The target is the sulfurtransferase complex subunit TusB from Acinetobacter: MSDQTLYLIQSDYAATAPVLDQLAQLHASDDQVVLMGESVLYLDHAFVQQLPQVYILRNDAEILISPLSENIALLDYSEFADLCLKFSRCISMK

The starting binder is a 120-residue nanobody: EVQLVESGGRLVRTGGSLRLSCAASGLTGDTLLQSWFRQAPGKEREVVANIMSSNGGTWHADFVKGRFTISRDNAKNTVYLQMNSLKPEDTAVYYCARLVSTGIIVPYHWGQGTQVTVSS

Backbone model:
């Protein structure tokens, strides 16, 4: 069993910057992050850019107008379901 | 505690139809994802269909597209899988699953499974 945590960032646009600041304090090097909803608009945030891998849902990516950085992976709903199965601990941050 | 109970699985002939139900009780958080999985003997469990709760969007695996439809009735806390044009390769135990946020943690919850058998 992995001690890794999967963080699901579900904050609206206005709340996402402080949520990412909290995540930066909690995040261990092997933890994984999914940006959901309006939080995908923070791909340029310094903490997000430093992560080796960040996941976003394909449907949420439709609001983005810029090319995605190499550290961004797109998930369909089945891949998201499978990702959440891999972690013993999933945490929602709003 | 969230409990999921599947029903509706039975023996049907090739080309037949079947509707599975998954009733949820004890919901104490926000549902993020509602899913149907299946597992045939000797095979790994595989995702059949999902509903994303935030936008109602659905996804269906290619091996069931055009034949199976996931739907929900939020008033009854129930998820359905309508299964048409059934084939012998659809024979499996079907499980419903929910990913539910309790405020901080986001556990998966599973039903007990319901057997679907499609005879040739």
């Amino acid at each position: 069993m992995s001690d890794q945590t999967l963080y699901l960032i579900q904050s609206d646009y206005a709340a996402t910057a402080p949520v990412l600041d909290q995540l930066a304090q909690l995040h261990a090097s092997d933890d994984q992050v999914v940006l959901m909803g309006e939080s995908v608009l923070y791909l340029d945030h310094a903490f997000v850019q430093q992560l080796p891998q960040v996941y976003i849902l394909r449907n949420d990516a439709e609001i983005l107008i810029s090319p995605l950085s190499e550290n961004i992976a797109l998930l369909d709903y089945s891949e998201f379901a499978d990702l959440c199965l891999k972690f013993s601990r999933c945490i929602s941050m709003k | 505690e969230v409990q999921l109970v599947e029903s509706g699985g039975r023996l049907v002939r090739t080309g037949g139809s079947l509707r599975l139900s998954c009733a949820a009780s004890g919901l104490t958080g926000d549902t993020l994802l509602q899913s149907w999985f299946r597992q045939a003997p000797g095979k790994e469990r595989e995702v059949v269909a999902n509903i994303m709760s935030s936008n109602g969007g659905t996804w269906h695996a290619d091996f069931v597209k055009g034949r199976f439809t996931i739907s929900r009735d939020n008033a009854k806390n129930t998820v359905y899988l309508q299964m048409n044009s059934l084939k012998p390769e659809d024979t499996a135990v079907y499980y419903c699953a929910r990913l539910v946020s309790t405020g901080i943690i986001v556990p998966y919850h599973w039903g007990q499974g319901t057997q679907v058998t499609v005879s040739s």

The site on TusB combines a helix, bearing Tyr77, Ser78, Phe80, Ala81, Cys84 and Leu85, with strand residues Leu8 and Cys90 to Ser92, and loop residues Gln10 and Lys94. The nanobody's CDR2 gathers around the Tyr77 end of the helix, while its framework residues Phe37 and Trp110 meet Leu85 at the other end. CDR1 reaches the middle of the helix and the loop residues, and CDR3 spans helix and strands. Numbering runs sequentially along each chain and follows no antibody scheme.

Nothing here is measured in a lab: the structures and the effects on binding are all predictions. Each variant is built on the current lead, the best design so far, and compared with it.

The first variant, L33V/Y108F, is predicted to impair binding. In the starting design, CDR1's Leu33 rests against the target's Phe80 and Ala81. CDR3's Tyr108 lies on the target's Cys84 and Leu85 and hydrogen bonds to the backbone of Ala81. Valine shortens one side chain and phenylalanine strips the hydroxyl from the other, but with no reliable structure for the variant, the blame cannot be divided.

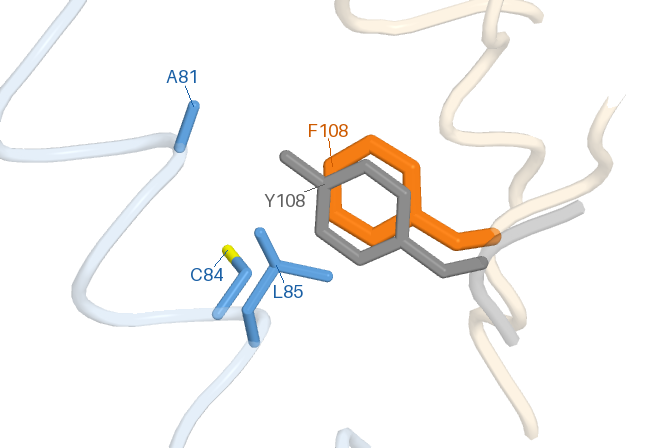
Y108F is shown with the old side chain in gray, the new one in orange, and the target's Ala81, Cys84 and Leu85 in blue. Each close-up shows one of several predicted models, with close polar atoms joined by dashes; the text counts only contacts that most of the models share.

With Y108L, predicted binding is weaker. Leucine keeps this CDR3 position hydrophobic, which should suit the target's Cys84 and Leu85, but it has neither tyrosine's broad ring nor a hydroxyl to reach the Ala81 backbone. Its placement is uncertain, so this explanation rests on chemistry alone.

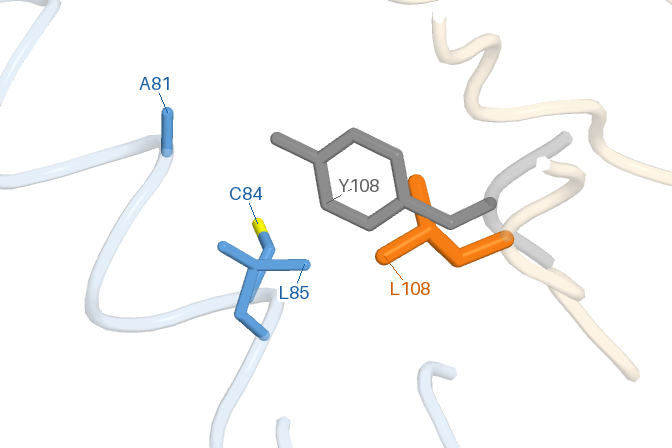
Y108L is shown beside the target's Ala81, Cys84 and Leu85.

L99F, also in CDR3, is expected to reduce affinity. Leu99 nestles against Phe80 and Cys84 on the target helix. A rigid aromatic ring may fit poorly in space that suits a branched leucine, although there is no dependable model of the variant to confirm any crowding.

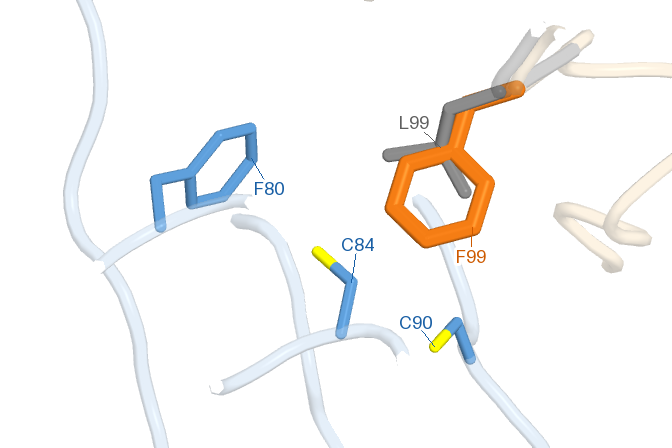
L99F appears with the target's Phe80, Cys84 and Cys90.

W59L leaves predicted binding about the same. In CDR2, Trp59 lies against the target's Tyr77 and Ser78, and leucine keeps those contacts while adding Asp76. Nearby, the binder's Asn50 trades its hydrogen bond to the Ser78 backbone for one to the side chain. The large indole ring seems dispensable, but the starting design remains the current lead.

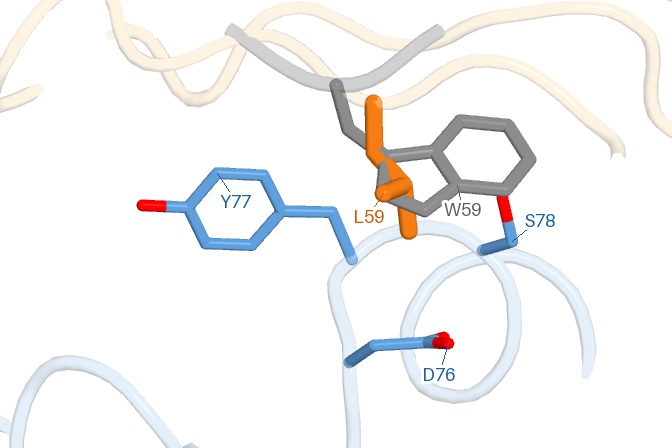
W59L is drawn with the target's Asp76, Tyr77 and Ser78.

D30N is predicted to destabilize the complex. Asp30 in CDR1 forms a salt bridge with the target's Lys94. Asparagine has nearly the same shape without the negative charge, so the result suggests that the charge itself is useful, though where the new side chain settles is unclear.

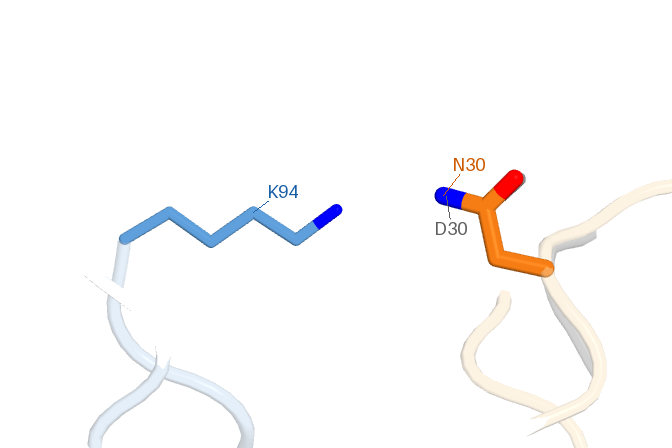
D30N is shown alongside the target's Lys94.

Y108A is expected to reduce affinity. Alanine leaves only a methyl group where the binder's tyrosine covers the target's Cys84 and Leu85 and bonds to the Ala81 backbone. The variant has no trustworthy structure, but so short a side chain is unlikely to do either job.

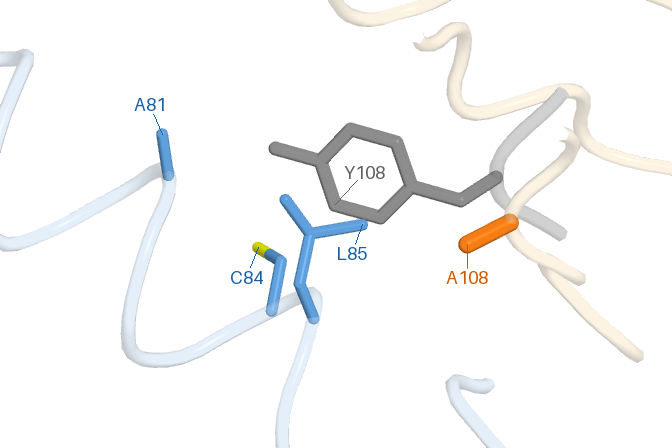
Y108A appears with the target's Ala81, Cys84 and Leu85.

T58M makes little difference to predicted affinity and is not kept. Thr58 in CDR2 only grazes the target's Tyr77, and the methionine cannot be placed with confidence. A residue on the fringe of the interface plausibly has little to lose when replaced.

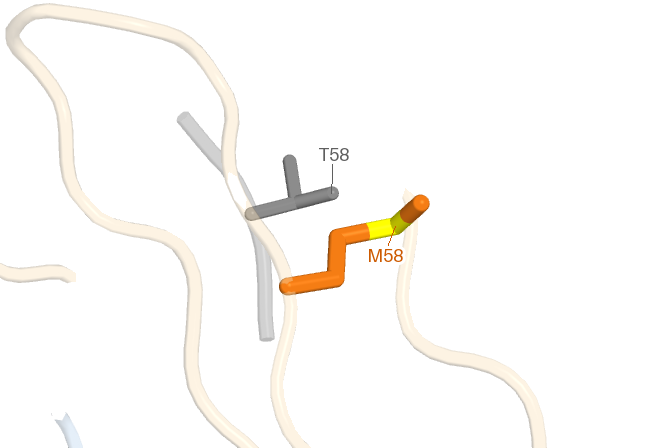
T58M is shown with no target residue near enough to be drawn.

Y108F on its own is predicted to impair binding. Phenylalanine retains the ring that meets the target's Cys84 and Leu85 and lacks only the hydroxyl. Although the new geometry is uncertain, this points to the hydrogen bond with the target's Ala81 backbone as part of what tyrosine contributes. It also means the earlier L33V/Y108F result says little about valine at binder position 33.

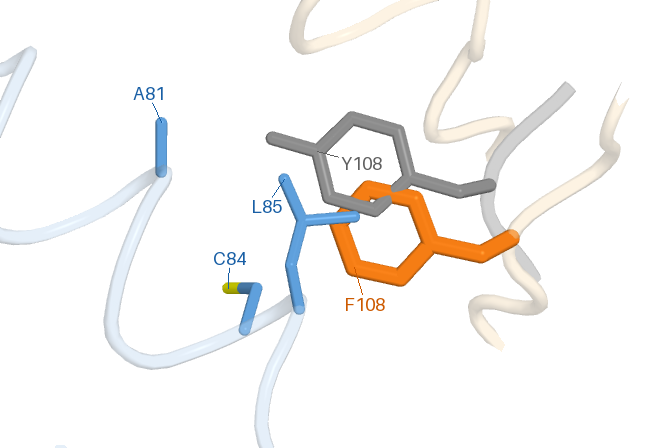
Y108F is drawn beside the target's Ala81, Cys84 and Leu85.

With W59S, predicted binding is far stronger, and this variant becomes the current lead. Serine still touches the target's Tyr77 but gives up tryptophan's contact with Ser78, and the binder's Asn50 again moves its hydrogen bond from the Ser78 backbone to the side chain. That shift also accompanies the neutral W59L, so the contacts alone do not explain the gain. One possibility is that a small polar residue is easier to accommodate here than either larger hydrophobic one.

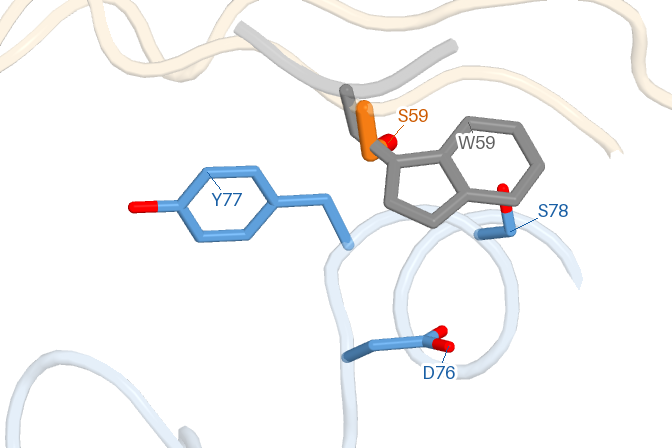
W59S is shown with the target's Asp76, Tyr77 and Ser78.

Adding T58F/V106W makes the modelled interface deteriorate. Binder position 58 still only brushes the target's Tyr77. In CDR3, Val106 fits against the target's Leu8, Cys90, Ile91 and Ser92, and pairs backbone to backbone with Cys90. Tryptophan keeps that pairing and hydrogen bonds to Ser92, but loses Ile91.

Elsewhere, the binder's Leu32 gains the target's Phe80 and its Ser59 bonds to the target's Ser78, while its Leu99 loses Phe80 and its Asp30 loses the Lys94 salt bridge. The added bulk may shift the binder at a net cost, though neither replacement is isolated.

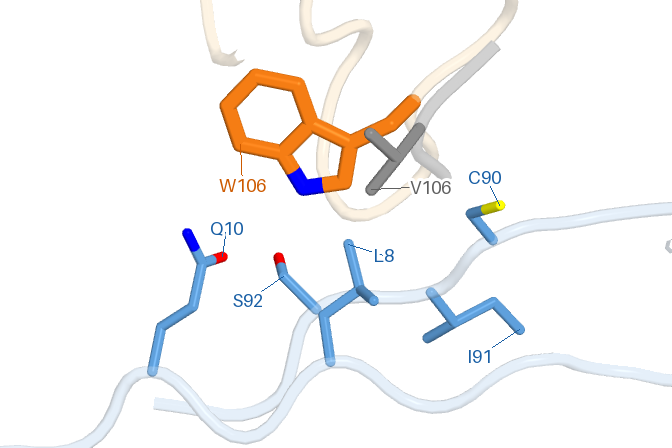
V106W appears among the target's Leu8, Gln10, Cys90, Ile91 and Ser92.

T58I/V106Y leaves expected affinity roughly unchanged and is not carried forward. The binder's Ile58 stays at the margin of the target's Tyr77. Tyr106 holds the backbone bond to the target's Cys90 and the contact with Ser92, but no longer leans on Leu8 or Ile91. Meanwhile, the target's Phe80 exchanges the binder's Leu99 for Leu32 as a neighbor, so gains and losses may balance.

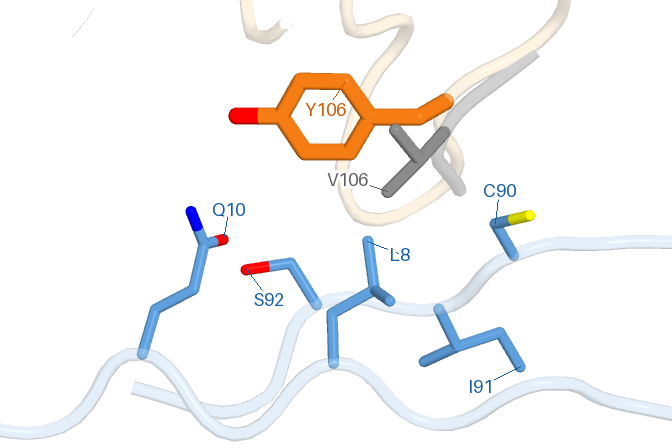
V106Y is drawn with the target's Leu8, Gln10, Cys90, Ile91 and Ser92.

S35A is predicted to impair binding severely. Ser35 in CDR1 makes only glancing contact with the target's Ala81, which does not account for so large an effect, and the variant yields no reliable structure. The serine hydroxyl might support the shape of the nanobody's own binding face.

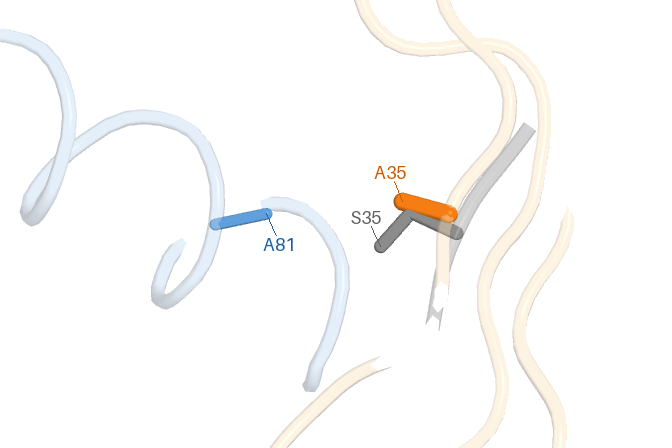
S35A is shown next to the target's Ala81.

L32I is expected to enhance affinity, and it joins W59S in the current lead. Leu32 in CDR1 contacts the target's Gln10, and isoleucine keeps that contact while also reaching Phe80. The two side chains are the same size but branch at different points, so the benefit probably comes from a better hydrophobic fit against the aromatic ring.

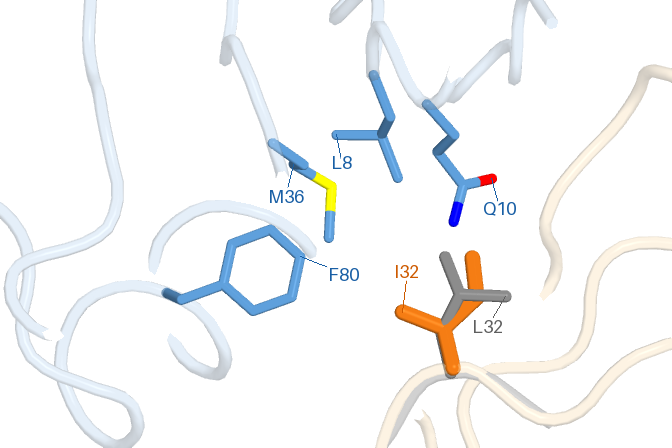
L32I appears with the target's Leu8, Gln10, Met36 and Phe80.

With V106F, predicted binding is far weaker. Phenylalanine preserves valine's contacts with the target's Leu8, Cys90, Ile91 and Ser92, keeps the backbone bond, and even reaches Leu6, so the contacts offer no explanation. Fitting the ring against these strands may cause strain. Size alone seems insufficient as a reason, since tyrosine, sitting differently and paired with T58I, is tolerated.

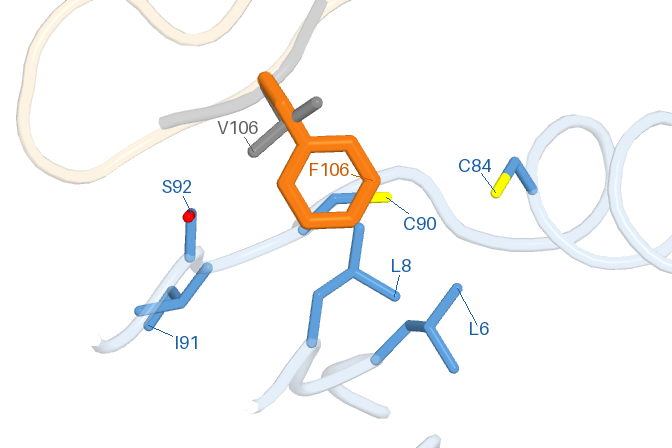
V106F is shown among the target's Leu6, Leu8, Cys84, Cys90, Ile91 and Ser92.

Y108N is predicted to destabilize the complex greatly. Asparagine can form hydrogen bonds, but it is probably too short to reach the target's Ala81 backbone as tyrosine does, and too polar to cover Cys84 and Leu85 well. Its actual arrangement is unresolved.

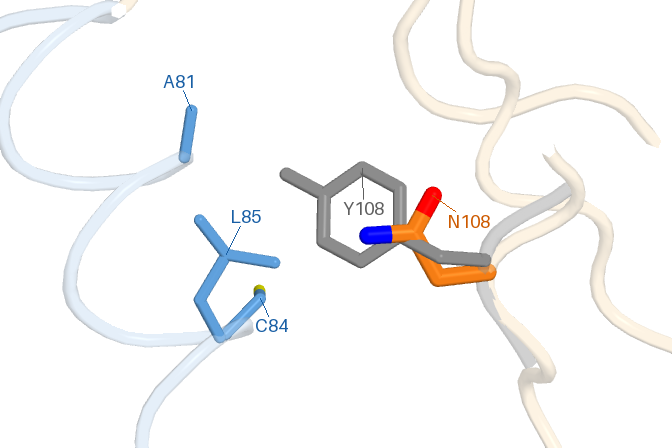
Y108N is drawn next to the target's Ala81, Cys84 and Leu85.

L99P/Y108I is expected to reduce affinity sharply. Both original CDR3 residues grip the target helix, Leu99 at Phe80 and Cys84, and Tyr108 at Ala81, Cys84 and Leu85. Proline may distort the loop, and isoleucine cannot supply tyrosine's side-chain hydrogen bond. No dependable structure emerges, and the share of each replacement is unknown.

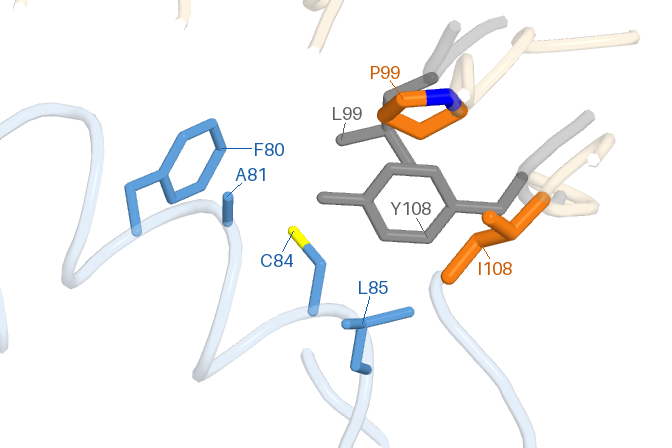
L99P/Y108I appears with the target's Phe80, Ala81, Cys84 and Leu85.

G57I/I104G is predicted to improve binding and becomes the current lead. In CDR2, Gly57 scarcely reaches the target's Tyr77, whereas isoleucine settles against it. In CDR3, position 104 bonds backbone to backbone with the target's Ser92, which glycine does too. The added hydrophobic contact is a plausible source of the gain, but glycine's flexibility could also help, and neither replacement is tried alone.

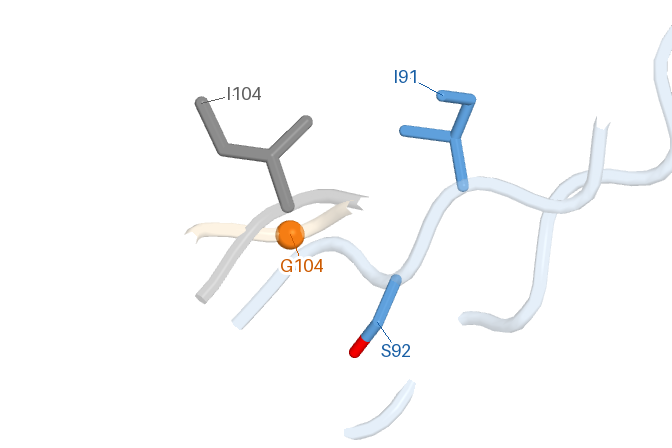
I104G is shown beside the target's Ile91 and Ser92.

The best design overall carries L32I/G57I/W59S/I104G. Its interface is modelled with confidence, and its predicted binding is far stronger than that of the starting design.

Its sequence is: EVQLVESGGRLVRTGGSLRLSCAASGLTGDTILQSWFRQAPGKEREVVANIMSSNGITSHADFVKGRFTISRDNAKNTVYLQMNSLKPEDTAVYYCARLVSTGGIVPYHWGQGTQVTVSS

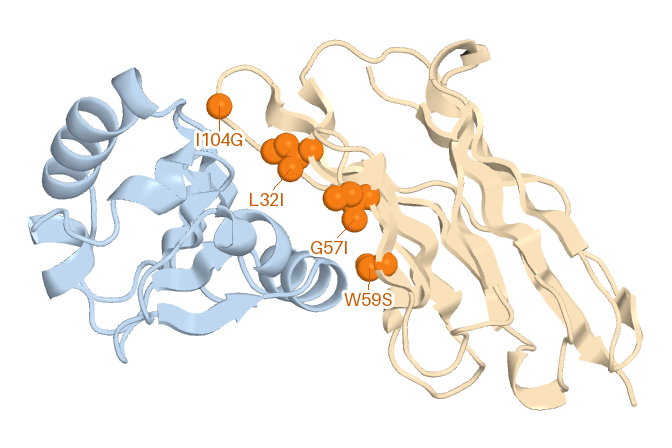
The whole final complex is shown with the target in pale blue, the binder in pale orange, and the side chains that differ from the start as orange spheres.

Against TusB, the predictions favor a binder that covers the helix with well-fitted hydrophobic side chains. The binder's Ile32, Leu33, Met52 and Leu99 surround the target's Phe80, while its Phe37, Tyr108 and Trp110 meet the target's Leu85. Position 108 calls for tyrosine, apparently because it combines a ring with a hydroxyl that reaches the target's Ala81 backbone. Around the target's Tyr77 and Ser78, the favored CDR2 has a small serine at 59, hydrogen bonds from Asn50 and Asn55, and isoleucine at 57, the last supported only together with glycine at 104.

Along the target's Cys90 to Ser92 strand, the predictions favor backbone pairing through binder positions 104 and 106, with a compact valine at 106 that none of the aromatic variants betters. They also favor keeping the binder's negatively charged Asp30 opposite the target's Lys94, and its Ser35 despite the slight contact. They argue against phenylalanine at binder positions 99 and 106, against replacing Tyr108, and against assuming that a side chain is better simply because it touches more of the target.